# Designing a minibinder against the ABLE protein

The target is the de novo designed protein ABLE.

Target sequence: SVKSEYAEAAAVGQEAVAVFNTMKAAFQNGDKEAVAQYLARLASLYTRHEELLNRILEKARREGNKEAVTLMNEFTATFQTGKSIFNAMVAAFKNGDDDSFESYLQALEKVTAKGETLADQIAKAL

Starting minibinder: MKFTPKEEAEIEIAVQLALRYAKTNPDGKVDYEELKKFIKKKRGEEALKFAEVIYKRLNELLKQ

Predicted starting complex, target first:
Amino acid sequence: SVKSEYAEAAAVGQEAVAVFNTMKAAFQNGDKEAVAQYLARLASLYTRHEELLNRILEKARREGNKEAVTLMNEFTATFQTGKSIFNAMVAAFKNGDDDSFESYLQALEKVTAKGETLADQIAKAL
Amino acid sequence: MKFTPKEEAEIEIAVQLALRYAKTNPDGKVDYEELKKFIKKKRGEEALKFAEVIYKRLNELLKQ
């Protein structure tokens, strides 16, 4: 159901935030091997989240839920912005550019916060 | 004005790079010409088309 898929998307999002915060701590401790592993896990979670978002959007369209579709489109744009920042973060990590990595991490946190606000609105529209 | 998700990412990246750079200045600020030089150096010439938006968002953050 839409409710079940939304719950799964929320759980994936919460896991992504937890992994992100753990990765941040590993980076601050200089544990480059752990950072690499957490970045790979984050990439996997982003893929799963995108799959769920696409399915939820499709069901909202079929149900004629215009408010949910509008919010889901806005969330999808925000999510794609975050993916682009994440890709820049991975590149900075591979280049050993720690200063850029930290700046991109801050950018990703900001975009994630926007996504959380939209997610709350979507929950109410579904 | 609307930006694509890729453009928004570039703007946010540049804003955070500039914020970090500004904190190294004695007054904690960056003027517009200094910002343009920094953006060009860190992100390339194409990013300069966002310089005004980056400057506005940077100054909003520095007010906090």

All structures and effects on binding described here come from computation, not from measurement.

## P to T at position 5, Q to E at position 16

In the binder's first helix, P5 rests against target A77 and Q80 and makes a backbone hydrogen bond to T81, while Q16 lies against target S103, Q106 and A107. What happens when they become threonine and glutamate?

The pair is expected to hurt badly, and no reliable bound arrangement emerges. Losing proline's rigid ring or adding a charge at position 16 could be responsible. The starting design remains the running best.

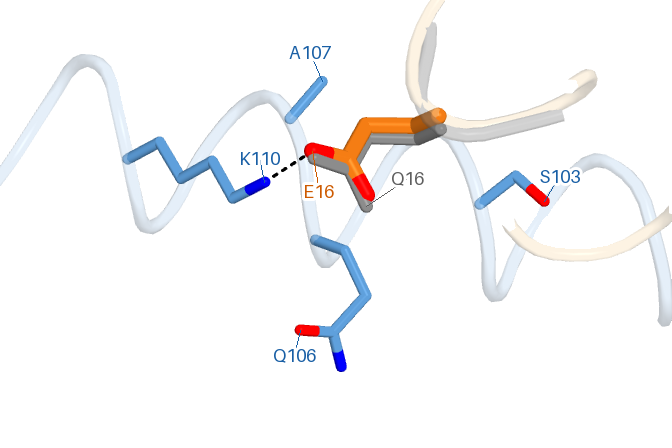
Q to E at position 16, with the old side chain in gray, the new one in orange and target S103, Q106, A107 and K110 in blue. Throughout, dashed lines are the polar contacts of just the one model drawn; a bond that most other predictions lack is treated as absent in the text.

## L to D at position 17, T to S at position 24

Binder L17 nestles against target S100, S103 and Y104, whereas binder T24 has no consistent contact. How do aspartate and serine fare in their places?

Together they are expected to hurt severely, leaving the binder's placement uncertain. Position 17 is the likelier cause, since burying a carboxylate in place of leucine is usually costly.

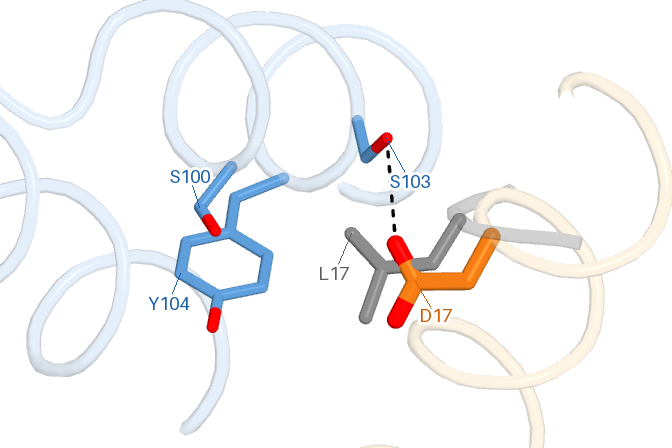
L to D at position 17, beside target S100, S103 and Y104.

## P to L at position 5

Can leucine replace binder P5, which sits against target A77 and Q80 and hydrogen-bonds to T81?

Even this single change is expected to hurt greatly, and the complex cannot be modelled with confidence. Leucine is also nonpolar, so proline's compact shape or backbone restraint may be what matters.

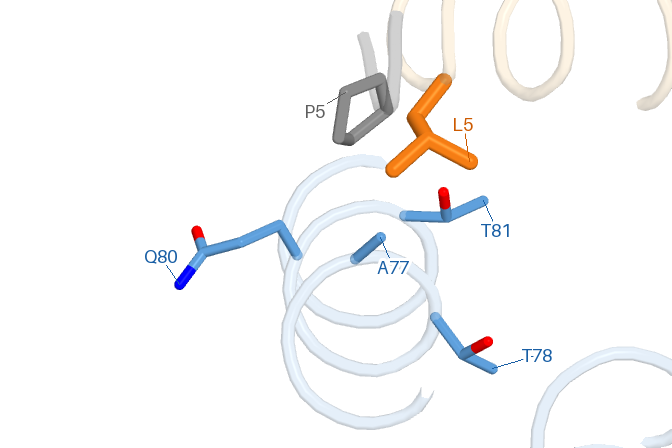
P to L at position 5, near target A77, T78, Q80 and T81.

## A to W at position 9, K to T at position 42

Binder A9 touches target S84, and K42, in the binder's second helix, grazes target D97 and S100. What do tryptophan at 9 and threonine at 42 do?

They are expected to hurt a great deal, with no dependable pose. Tryptophan probably needs more room than alanine's site offers, though the threonine may contribute.

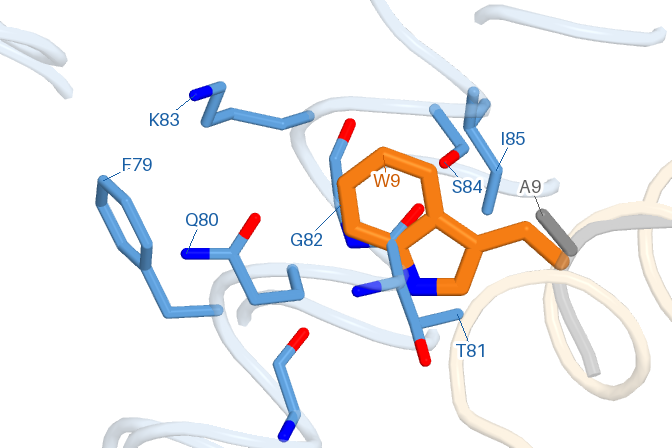
A to W at position 9, overlaid on the earlier pose, with target residues T78 through I85.

## E to D at position 12, Q to K at position 16

Binder E12 forms a salt bridge with target K110, and binder Q16 meets target S103, Q106 and A107. What follows from shortening the acid to aspartate and putting lysine at 16?

This combination is expected to hurt sharply, and its contacts cannot be trusted. Aspartate may fall short of target K110, and the new lysine may repel that same residue.

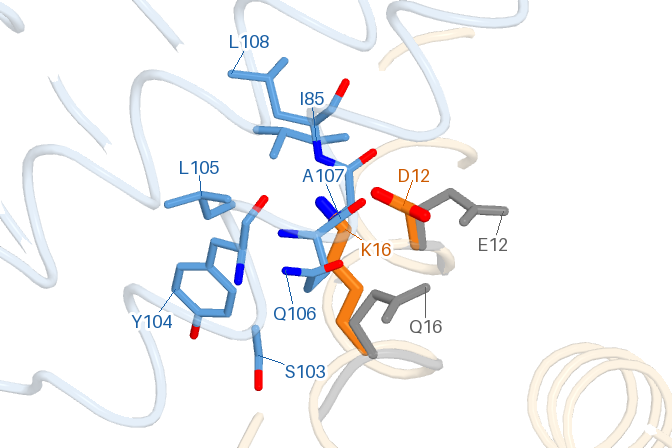
Q to K at position 16 and E to D at position 12, overlaid on the earlier pose, with target I85 and S103 through L108.

## Q to F at position 16

What if phenylalanine takes the place of binder Q16 against target S103, Q106 and A107?

The change is expected to help, and this variant becomes the running best. F16 keeps those neighbours, extends its packing to target K110 and gains a backbone hydrogen bond to target S103. The ring probably covers the target's alanine and the hydrocarbon stretch of its lysine better than an amide does.

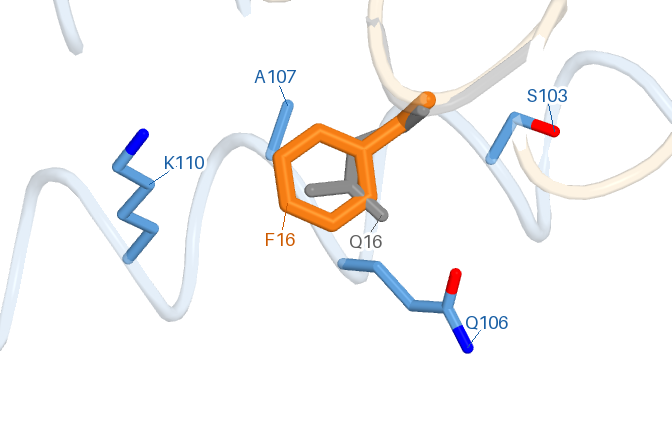
Q to F at position 16, with target S103, Q106, A107 and K110.

## P to A at position 5, F to R at position 16

Binder P5 meets target A77, Q80 and T81, and binder F16 now spans target S103, Q106, A107 and K110. How do alanine and arginine compare?

Relative to the running best, they are expected to hurt substantially. A5 keeps target Q80 and the backbone hydrogen bond to T81 but loses A77. R16 packs against only target S103 and A107 and brings its positive charge close to K110. Thinner packing and repulsion are both plausible causes.

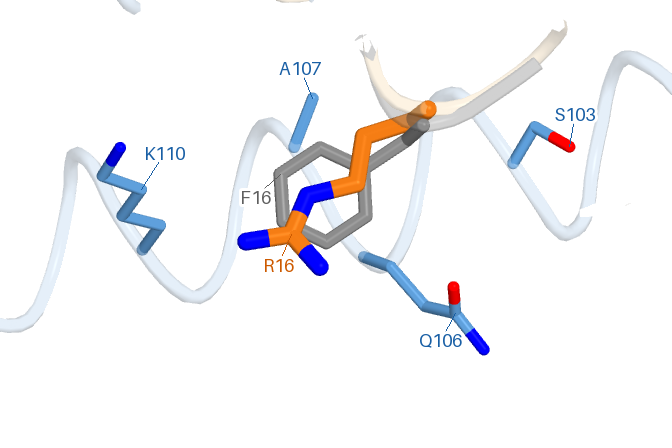
F to R at position 16, with target S103, Q106, A107 and K110.

## E to K at position 8

Binder E8 leans on target T81. What does reversing its charge with lysine do?

The reversal is expected to hurt badly, and no convincing complex results. The contact with a neutral threonine does not explain so large an effect.

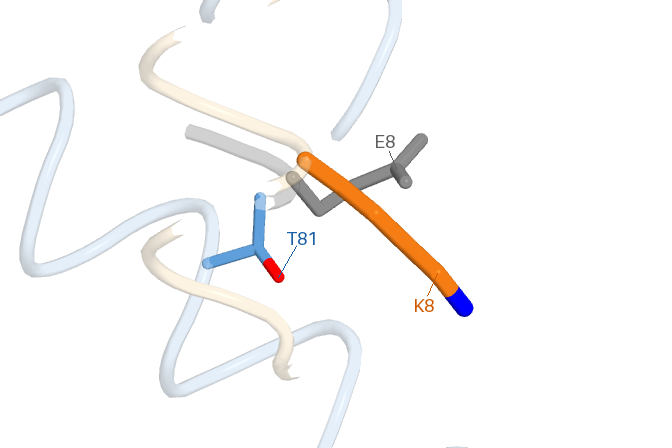
E to K at position 8, overlaid on the earlier pose, beside target T81.

## K to M at position 6, A to V at position 9

Binder K6 only brushes target S84, while binder A9 sits against it. Do methionine at 6 and valine at 9 suit this spot?

These changes are expected to hurt heavily, and the binding arrangement becomes uncertain. Along with the tryptophan variant, this suggests little spare room at position 9, although neither variant changes it alone.

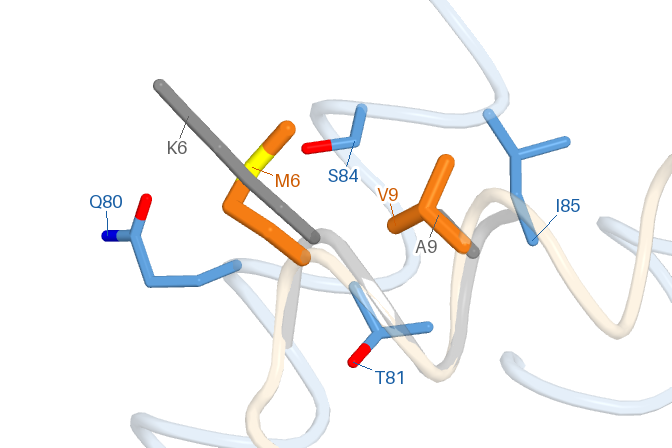
A to V at position 9 and K to M at position 6, overlaid on the earlier pose, with target Q80, T81, S84 and I85.

## F to K at position 16, L to Q at position 17

Binder F16 covers target S103, Q106, A107 and K110, and binder L17 covers target S100, S103 and Y104. What happens with lysine and glutamine there?

The swap is expected to hurt severely, with no reliable placement on the target. Both replacements favor water, so they probably undo a nonpolar patch, and lysine may also repel target K110.

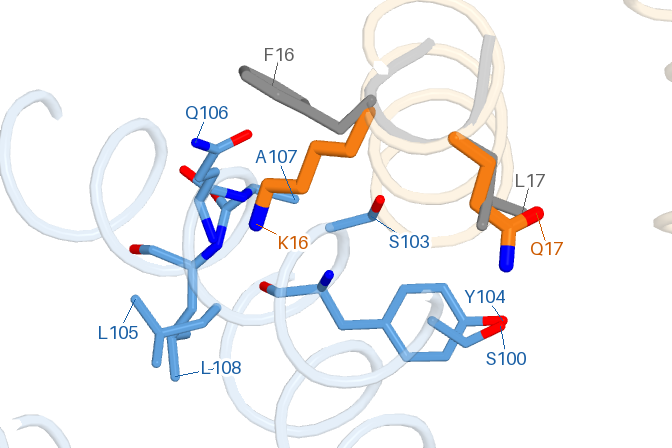
F to K at position 16 and L to Q at position 17, overlaid on the earlier pose, with target S100 and S103 through L108.

## F to Y at position 16, R to N at position 20

Binder F16 lies across target S103, Q106, A107 and K110, while binder R20 packs and forms salt bridges with target D99 and E102. What comes of tyrosine at 16 and asparagine at 20?

The pair is expected to help, and both changes pass into the running best. Y16 keeps the ring's packing partners, though not the backbone hydrogen bond. N20 gives up the salt bridges and hydrogen-bonds to target S103 and Q106. Exposed salt bridges can be worth little, so a shorter, less flexible polar side chain may fit better, but neither change can be credited alone.

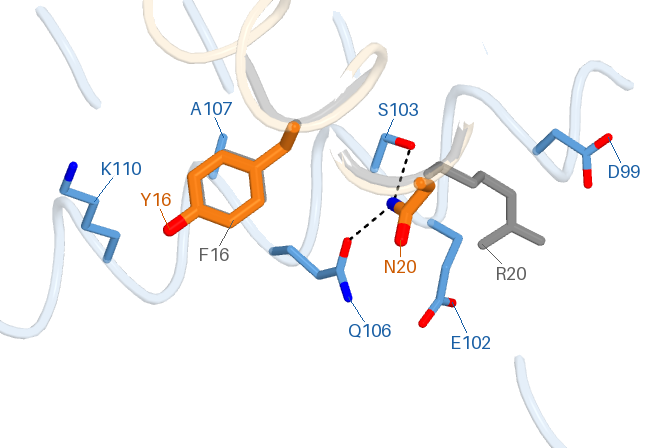
F to Y at position 16 and R to N at position 20, with target D99, E102, S103, Q106, A107 and K110.

## L to A at position 17, N to S at position 20

Binder L17 rests on target S100, S103 and Y104, and binder N20 hydrogen-bonds to target S103 and Q106. How do the smaller alanine and serine perform?

Shrinking both is expected to hurt greatly. A17 only skims target S103, and S20 makes glancing contact with target S103 and Q106. They appear too short to maintain the packing and hydrogen bonds.

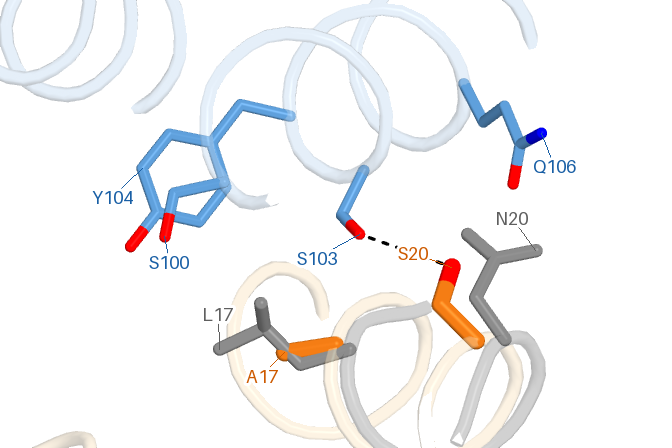
L to A at position 17 and N to S at position 20, with target S100, S103, Y104 and Q106.

## E to T at position 8, L to Y at position 17

Binder E8 contacts target T81, and binder L17 contacts target S100, S103 and Y104. What is the effect of threonine at 8 with tyrosine at 17?

They are expected to hurt by a wide margin, and no trustworthy pose appears. Tyrosine may be too bulky for a site that seems matched to leucine. Threonine could also matter, since it removes the same glutamate as the earlier lysine change.

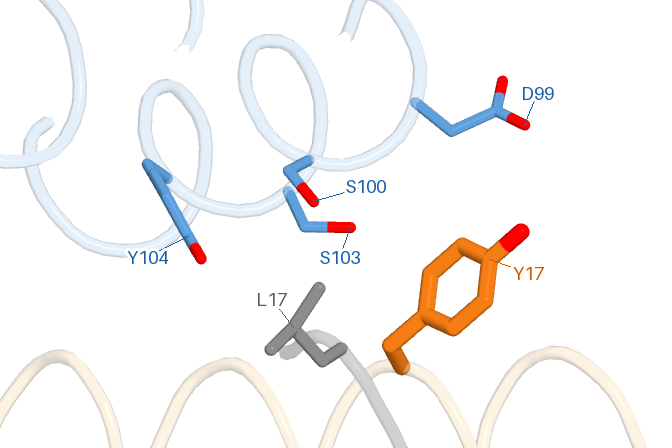
L to Y at position 17, overlaid on the earlier pose, with target D99, S100, S103 and Y104.

## K to H at position 42, R to L at position 43

Binder K42 lightly touches target D97 and S100, and binder R43 hydrogen-bonds to target Y104. Can histidine and leucine stand in for them?

The replacements are expected to hurt badly, leaving the pose in doubt. Leucine's side chain cannot make the hydrogen bond, which is a likely cause, though the histidine is not tested separately.

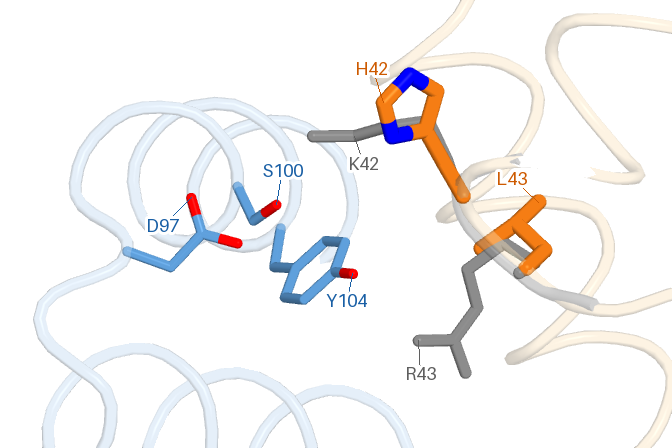
K to H at position 42 and R to L at position 43, overlaid on the earlier pose, with target D97, S100 and Y104.

## P to M at position 5

In the running best, binder P5 fits against target A77, Q80 and T81, with a backbone hydrogen bond to T81. What does methionine do here?

It is expected to hurt a great deal. M5 still reaches target A77 and Q80 but loses both the packing and the hydrogen bond with T81. As with leucine, nonpolar bulk seems no substitute for proline's geometry.

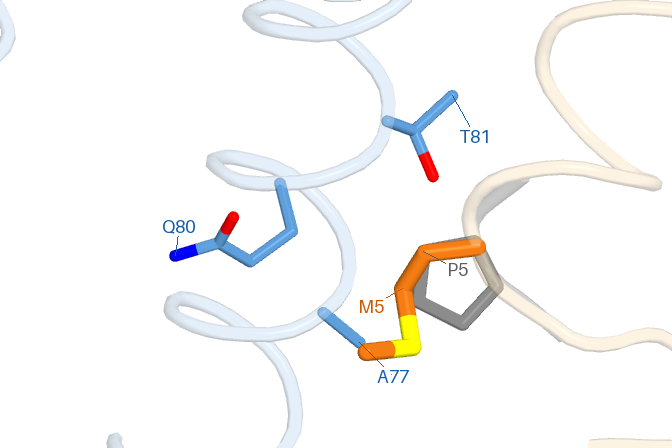
P to M at position 5, with target A77, Q80 and T81.

## P to D at position 5, Y to F at position 16

Binder P5 engages target A77, Q80 and T81, and binder Y16 engages target S103, Q106, A107 and K110. What happens with aspartate at 5 and a return to phenylalanine at 16?

This variant is expected to hurt severely, and it yields no credible complex. Aspartate is the stronger suspect, because phenylalanine suits position 16 in an earlier design and every variant lacking P5 fares poorly. A role for the tyrosine hydroxyl cannot be excluded.

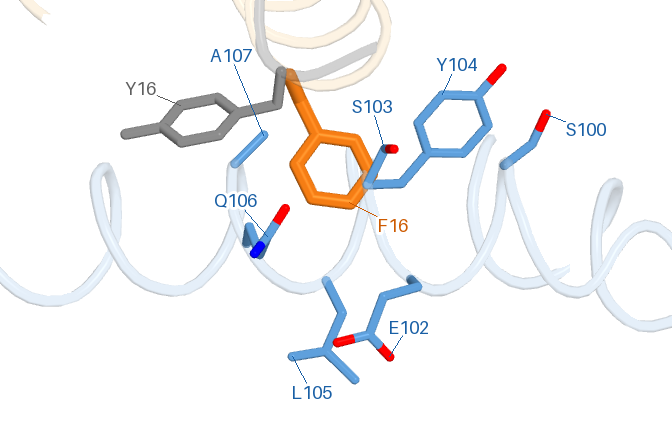
Y to F at position 16, overlaid on the earlier pose, with target S100 and E102 through A107.

## What ABLE wants from a binder

The best design overall carries Q to Y at position 16, reached by way of F, and R to N at position 20. It is predicted to be far better than the start, with a confidently modelled interface.

Final minibinder: MKFTPKEEAEIEIAVYLALNYAKTNPDGKVDYEELKKFIKKKRGEEALKFAEVIYKRLNELLKQ

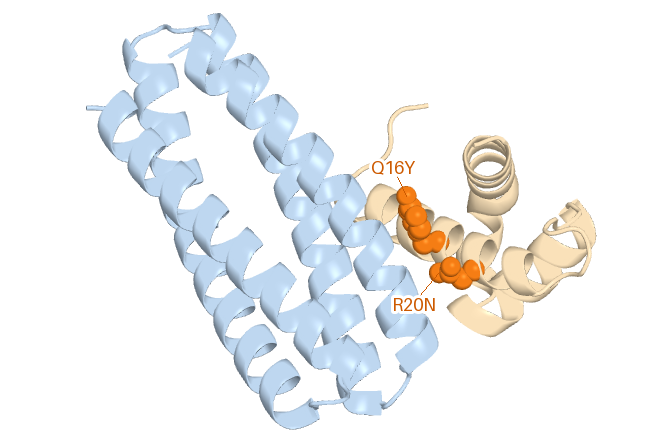
The whole final complex, with the target in pale blue, the binder in pale orange and the changed binder side chains Y16 and N20 as orange spheres.

The predictions favor an interface carried mainly by the binder's first helix. At one end, they favor proline at 5 against target A77, Q80 and T81, glutamate at 8 beside target T81, and probably a small side chain at 9 against target T81 and S84. In the middle, binder E12 pairs with target K110, and binder I13, which is never varied, lies against target I85 and Y104.

Farther along, they favor an aromatic ring at 16 over target S103, Q106, A107 and K110. They also favor leucine at 17 against target S100, S103 and Y104, asparagine at 20 hydrogen-bonding to target S103 and Q106, and arginine at 43 reaching target Y104 from the second helix, although these preferences rest on paired changes.

The predictions argue against replacing binder P5 or reversing the charge at 8. Less directly, they discourage enlarging position 9, shortening the acid at 12, placing a charge at 16, making position 17 polar or very different in size, and giving up the hydrogen bond at 43.